A protein surface that mixes carboxylates, exposed backbone and a few greasy side chains is awkward to bind: every polar group stripped of water needs a new partner. The YcgL domain-containing protein PputGB1_4120 from Pseudomonas putida presents such a site, largely on loops and neighbouring helices. The binder here is an antibody Fv.

Target sequence: MKRICSIYKSPRKNEMYLYVLKADGLERVPEGLLPFFGTPMHAFDLVLSPERKLAREDITKVLENLDNQGYHLQMPPAEDEYIEHLPEELLRRNDPV

Starting design: VH: QVQLQESGPGLVKPSETLSLTCTVSGFSVNLYRLHWVRQAPGKGLEWLGVIRADGNTDYNTPFTSRLTISVDTSKNQFSLKLSSVTAADTAVYYCARSTNRALKHWGQGTLVTVSS VL: EIVLTQSPDFQSVTPKEKVTITCRASQSVRTSLHWYQQKPDQSPKLLIKHASTLVSGIPSRFSGSGSGTDFTLTINSLEAEDAATYYCQQSYSDLWTFGQGTKLEIK

Structure prediction before any mutation:
């Protein structure tokens, strides 16, 4: 099952990303999350499927969160070098939209 | 401080097109589901339709041939056009934004009268 | 189309009493049912979302219950300001619908 997802970057936290279904936008994101995340900055859209590989996220968990709650929050990595790589690795490993 | 405000002509002639605009603040129109709801005088609430964040629409069955909901992201507005109106379309029209599929944010409503 | 039928259509009530309003759906809407209050010449106001969740800022005398096809809005100690029309609404299907409304008046 494929889904069109919109991915937003946090202006408050480097390498924090919010995945939503494009059809829903932010509608299903909890009201309390947006002050923490900041005003979402659109990064890109992706077609997600069970076969897609993501750099730092389990595609199965992402799809479950999108189906069950309508969003998935990707936290920054622990304090290590992976922080610099996340946006580019995500783009290189995902199918084009 | 999410706000929505309806605007448009209060009087429309039969057979013409009713056209309303909802101007919003505190959020971007392309990031949420956006609804139109109406209420004929002395009657209940009637859901007209929604435009989703992807630009696709769902319209209530009686309106599928007459209703168009669209967005203008440059003005942060969304609109309703209802063609071929009759006196039965006289109502207060509300724009609204849903949050998790509940209509939490409403405009103040604008009365549109369909009369010769 | 999912039809929502409210009961009663109209009720005259005494302050401080408990009031119940019911909403019956023509098919299951699970918990995707919401309650609104509308006072004359005002926009509807969301009271209860997802059957039982009280919206922030709404007095705790309001509560909701139910799932599937049968839902209830309860006002545990009616205040004079609660005189209004109440609507249920489902968002389970792609085509959203409202109940016909229940008007409460104060005796």
């Amino acid at each position: 099952m494929k889904r069109i997802c919109s991915i937003y970057k946090s202006p408050r936290k480097n390498e924090m990303y919010l995945y939503v279904l494009k059809a829903d936008g932010l509608e299903r994101v909890p009201e309390g999350l947006l002050p923490f995340f900041g005003t979402p900055m659109h990064a890109f859209d992706l077609v997600l499927s069970p076969e897609r590989k993501l750099a730092r996220e389990d595609i199965t968990k992402v799809l479950e969160n999108l189906d069950n709650q309508g969003y998935h929050l990707q936290m920054p990595p622990a304090e290590d070098e992976y922080i610099e790589h996340l946006p580019e690795e995500l783009l290189r490993r995902n199918d084009p939209v | 401080q999410v706000q929505l405000q309806e605007s448009g002509p209060g009087l429309v002639k039969p057979s013409e097109t009713l056209s309303l605009t909802c101007t919003v603040s505190g959020f971007s129109v392309n990031l949420y589901r956006l609804h139109w709801v109406r209420q004929a005088p002395g009657k209940g609430l009637e859901w007209l339709g929604v435009i989703r964040a992807d630009g696709n629409t769902d319209y209530n069955t009686p309106f599928t041939s007459r209703l168009t909901i669209s967005v203008d992201t440059s003005k942060n507005q969304f609109s309703l056009k209802l063609s071929s109106v009759t006196a039965a379309d006289t109502a207060v029209y509300y724009c609204a934004r849903s949050t998790n599929r509940a209509l939490k944010h409403w405009g103040q409503g604008t009365l549109v009268t369909v009369s010769s | 189309e999912i039809v929502l039928t409210q009961s009663p259509d109209f009720q005259s009530v005494t302050p401080k009493e408990k009031v119940t309003i019911t909403c019956r759906a023509s098919q299951s809407v699970r918990t995707s049912l919401h309650w609104y209050q509308q006072k004359p010449d005002q926009s509807p106001k969301l009271l209860i979302k997802h059957a039982s969740t009280l919206v922030s800022g709404i007095p705790s005398r309001f509560s909701g219950s139910g799932s599937g096809t049968d839902f209830t809005l309860t006002i545990n100690s009616l205040e004079a300001e609660d005189a209004a029309t109440y609507y249920c609404q489902q968002s389970y299907s792609d085509l959203w619908t409202f109940g016909q409304g229940t008007k409460l008046e104060i005796k």

All structures and outcomes here come from computational prediction, and none is measured in an assay. Numbering is sequential along each chain, and binder residues are marked VH or VL.

At the start, VH Leu31 and VH Tyr32 rest against target Leu26, while VH Arg33 pairs with target Asp24 and Glu27. CDR-H2 meets target Lys22 and Ala23, and CDR-H3 engages target Glu27 and Glu31.

Round 1 is VH p.Thr99Lys: a slightly better predicted binder. In CDR-H3, threonine leans on target Glu31. Lysine keeps that contact and adds a hydrogen bond to the backbone of target Val29, so extra reach may help. The swap joins the running best.

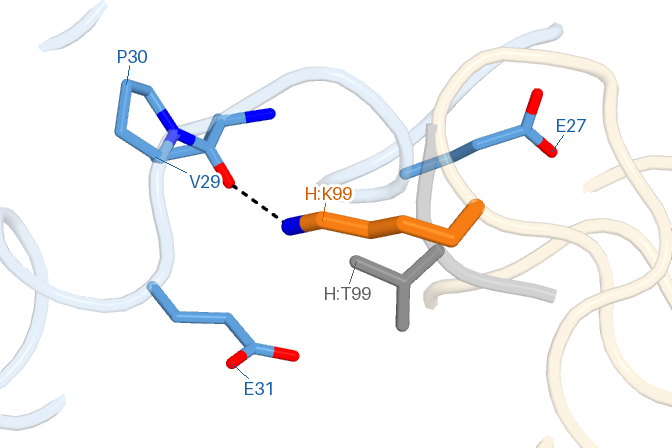
VH p.Thr99Lys near target Glu27, Val29 and Glu31, with the old side chain gray, the new one orange and target residues blue. Throughout, dashed lines are the polar contacts of just the one model drawn; the text counts only contacts that most of the models share.

If VH p.Leu31Val is made in round 2, binding is likely to be far poorer. This CDR-H1 leucine nestles against target Tyr8 and Leu26 and shares a backbone hydrogen bond with the latter. Valine is shorter and may fail to span that hydrophobic patch, though the variant cannot be placed reliably. Leucine stays.

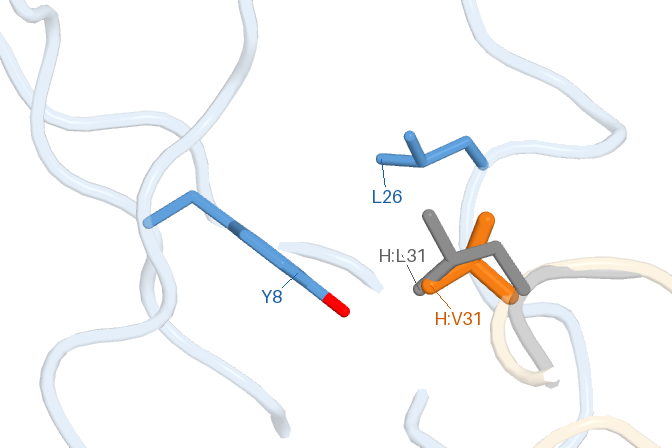
VH p.Leu31Val beside target Tyr8 and Leu26.

With the running best as the baseline, VH p.Arg33His sharply lowers predicted affinity in round 3. The CDR-H1 arginine forms salt bridges with target Asp24 and Glu27. Histidine, shorter and mostly neutral, probably cannot replace them, but its complex is too uncertain to read. The swap is dropped.

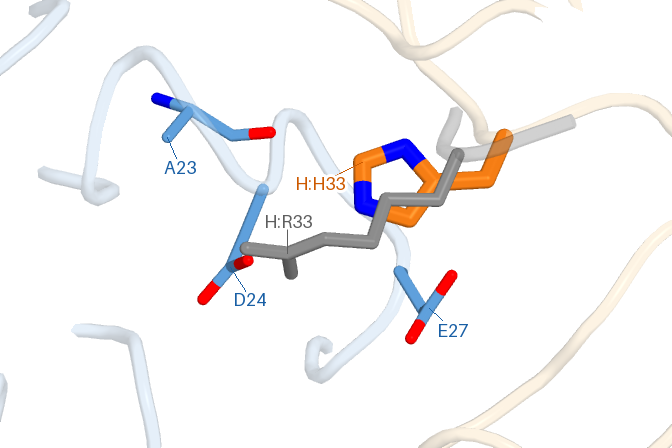
VH p.Arg33His with target Ala23, Asp24 and Glu27.

Round 4 brings VH p.Asn100Glu: a slightly worse binder in the model. The CDR-H3 asparagine hydrogen-bonds to target Arg28 and, backbone to backbone, to target Glu27. Glutamate still touches both but brings its negative charge close to target Asp95. That repulsion, with hydrogen bonds lost at VH Asp54 and VH Lys99, may outweigh a new salt bridge from VL Lys49 to the same aspartate. Asparagine remains.

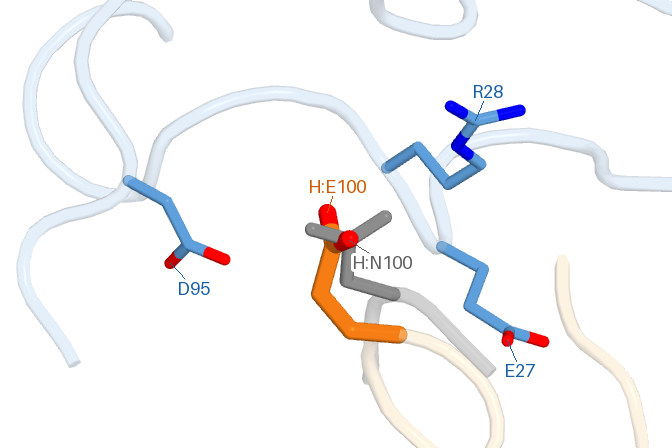
VH p.Asn100Glu among target Glu27, Arg28 and Asp95.

If round 5's VH p.Ala53Phe is made, binding is expected to be much poorer. This CDR-H2 alanine makes a main-chain hydrogen bond with the backbone of target Ala23. So close an approach may leave no room for a ring, although there is no trustworthy structure to confirm a clash. Alanine is kept.

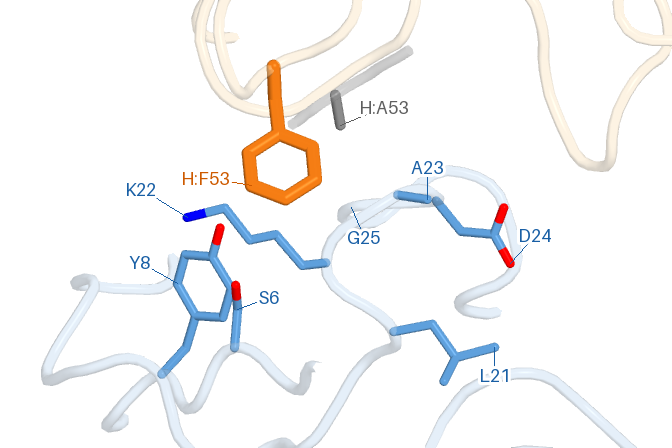
VH p.Ala53Phe near target Tyr8 and Leu21 through Gly25.

Against the running best, VH p.Ala53Ser lowers computed affinity in round 6. Serine adds only a hydroxyl, yet the binder's position becomes uncertain. Bulk is therefore unlikely to be the whole story: a polar group may be costly to bury beside the bond to target Ala23. The swap is set aside.

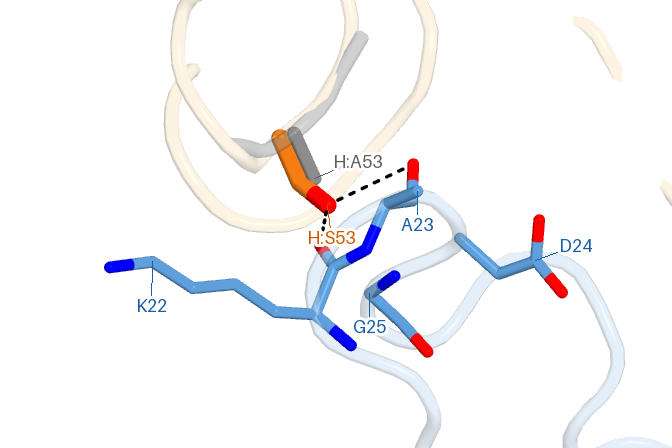
VH p.Ala53Ser alongside target Lys22 through Gly25.

Round 7 tries VH p.Ala53Asp: a far worse predicted binder. Again, no dependable contacts can be compared with alanine's bond to target Ala23. Taken together, the aromatic, polar and acidic replacements suggest a spot suited to something small and nonpolar, and alanine stays.

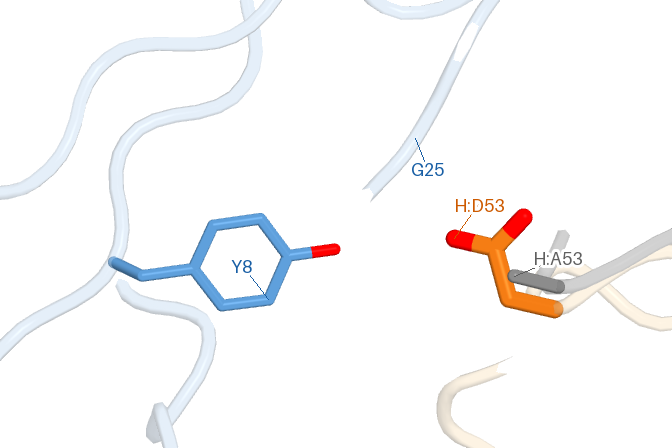
VH p.Ala53Asp near target Tyr8 and Gly25, with the old binder laid onto the new pose.

If VH p.Arg52Lys is made in round 8, binding is predicted to be better. Both residues sit against target Ala23 from CDR-H2, so the local contact does not explain the gain. Elsewhere, VH Arg101 acquires a salt bridge with target Glu27, perhaps because the slimmer lysine lets the loops settle differently. The swap is carried forward.

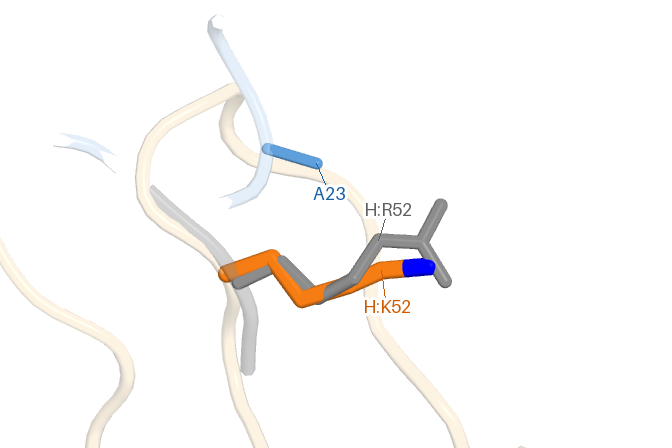
VH p.Arg52Lys next to target Ala23.

Relative to the running best, VH p.Arg33Tyr lowers modelled affinity in round 9. Tyrosine still lies against target Glu27, but the salt bridge to target Asp24 becomes a hydrogen bond, and VH Arg101 loses its bridges to both acids. New contacts, including a bridge from VH Arg97 to target Glu31, apparently fail to compensate. Arginine is retained.

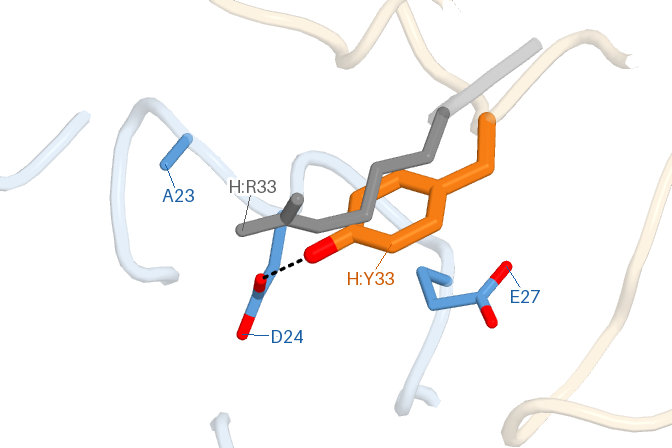
VH p.Arg33Tyr with target Ala23, Asp24 and Glu27.

Round 10 is VH p.Arg101Tyr: a better binder by prediction. This CDR-H3 arginine pairs with target Asp24 and Glu27 but sits near the like charge of target Arg28. Tyrosine lies against all three, hydrogen-bonds to the aspartate and preserves a backbone hydrogen bond to the glutamate. Broader packing without the repulsion plausibly repays the lost salt bridges. Tyrosine enters the running best.

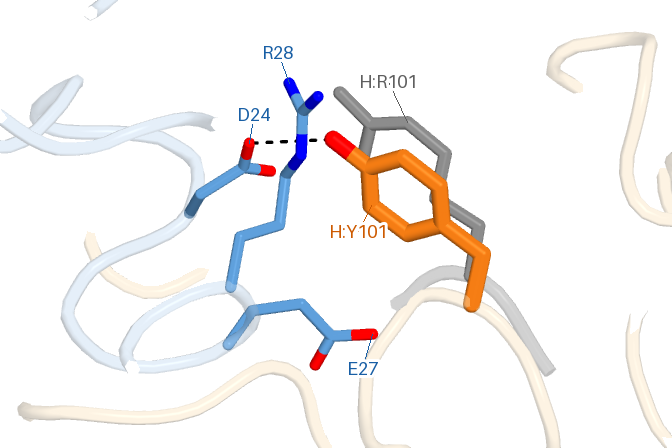
VH p.Arg101Tyr among target Asp24, Glu27 and Arg28.

If VH p.Lys99Leu is made in round 11, binding is likely to be comparable. Lysine now hydrogen-bonds to the backbone of target Leu26 and Val29 and touches target Val97. Leucine instead presses on target Glu27, which also gains contact with VH Tyr32 and a salt bridge with VH Arg33. The trade seems even, suggesting that charge is dispensable here. The running best keeps lysine.

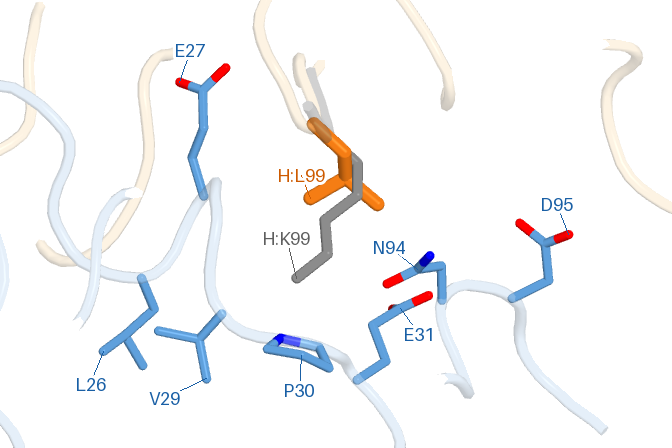
VH p.Lys99Leu near target Leu26, Glu27, Val29 and Glu31.

With the running best as the baseline, round 12's reversion, VH p.Lys99Thr, lowers predicted affinity. Threonine gives up lysine's hydrogen bonds and only grazes target Glu27 and Glu31. Since leucine is tolerated, the likely shortcoming is reach. Lysine stays.

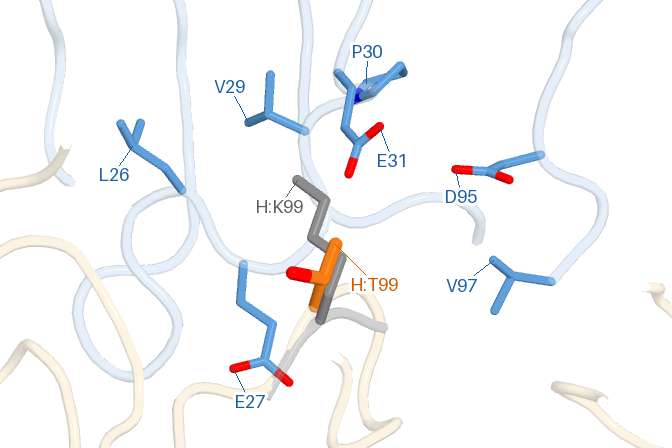
VH p.Lys99Thr near target Leu26, Glu27, Val29, Glu31 and Val97.

Round 13 brings VH p.Arg33Gly: a much worse binder in the model. With the side chain gone, the salt bridge to target Asp24 disappears and target Glu27 is scarcely reached. VH Tyr101 also stops packing against that aspartate, and VH Asp54 loses its backbone bond to target Lys22. Arginine, which may thus support its neighbours too, is kept.

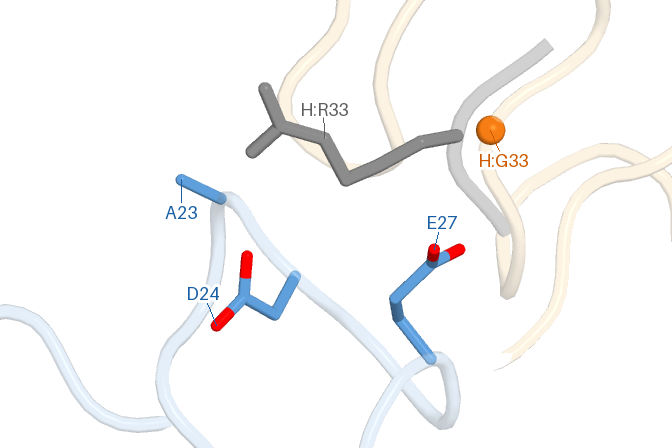
VH p.Arg33Gly with target Ala23, Asp24 and Glu27.

If VH p.Lys52Leu is made in round 14, binding is expected to be poorer. Leucine touches target Ala23 just as lysine does, so the contacts leave this loss unexplained. The swap is not adopted.

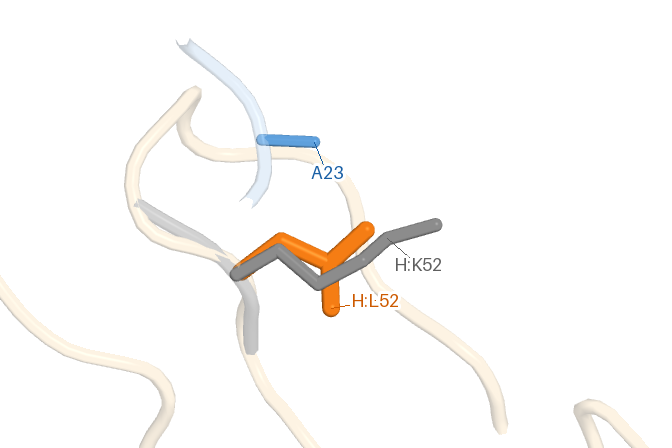
VH p.Lys52Leu next to target Ala23.

Compared with the running best, VL p.Val55Ile keeps computed affinity near baseline in round 15. The CDR-L2 valine merely brushes target Pro96, and isoleucine finds no lasting contact, as suits a peripheral position. VH Lys99 picks up contact with target Glu31 without evident benefit. Valine remains.

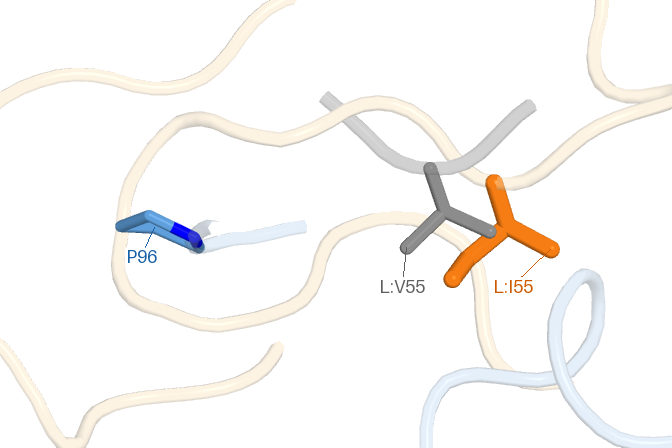
VL p.Val55Ile near target Pro96.

The best design overall is VH p.Arg52Lys + p.Thr99Lys + p.Arg101Tyr. It is predicted to bind far better than the start, with moderate confidence in the modelled interface.

Final design: VH: QVQLQESGPGLVKPSETLSLTCTVSGFSVNLYRLHWVRQAPGKGLEWLGVIKADGNTDYNTPFTSRLTISVDTSKNQFSLKLSSVTAADTAVYYCARSKNYALKHWGQGTLVTVSS VL: EIVLTQSPDFQSVTPKEKVTITCRASQSVRTSLHWYQQKPDQSPKLLIKHASTLVSGIPSRFSGSGSGTDFTLTINSLEAEDAATYYCQQSYSDLWTFGQGTKLEIK

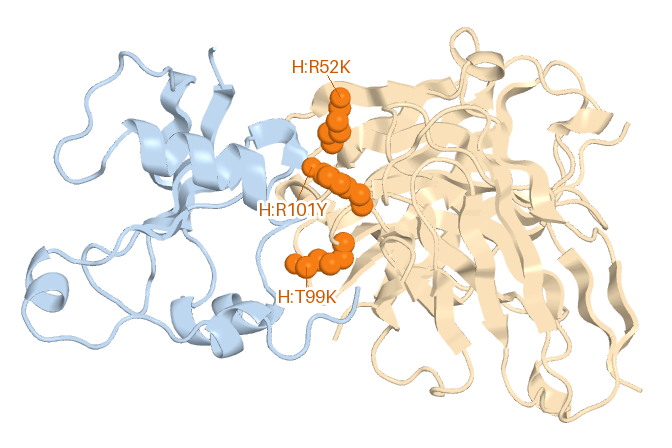
The whole final complex, with the target pale blue, the binder pale orange and the changed side chains as orange spheres.

The predictions favor a binder that grips target Lys22 through Val29 mainly with VH. VH Leu31 covers target Tyr8 and Leu26, VH Arg33 offers a long cationic side chain to target Asp24, and a small, nonpolar VH Ala53 sits backbone to backbone with target Ala23. Tyrosine is preferred to arginine at VH position 101, where the target's acids adjoin its Arg28. VH position 99 appears to need reach, from lysine or leucine, while VH position 52 does best with lysine for unclear reasons. VL Leu46 and VL Lys49 add contacts with the target's tail.

The same predictions argue against shortening VH Leu31, replacing VH Arg33, adding bulk or polarity at VH Ala53 and, more mildly, putting an acid at VH position 100. On this mixed surface, a charge seems to need to suit its neighbours as well as its partner.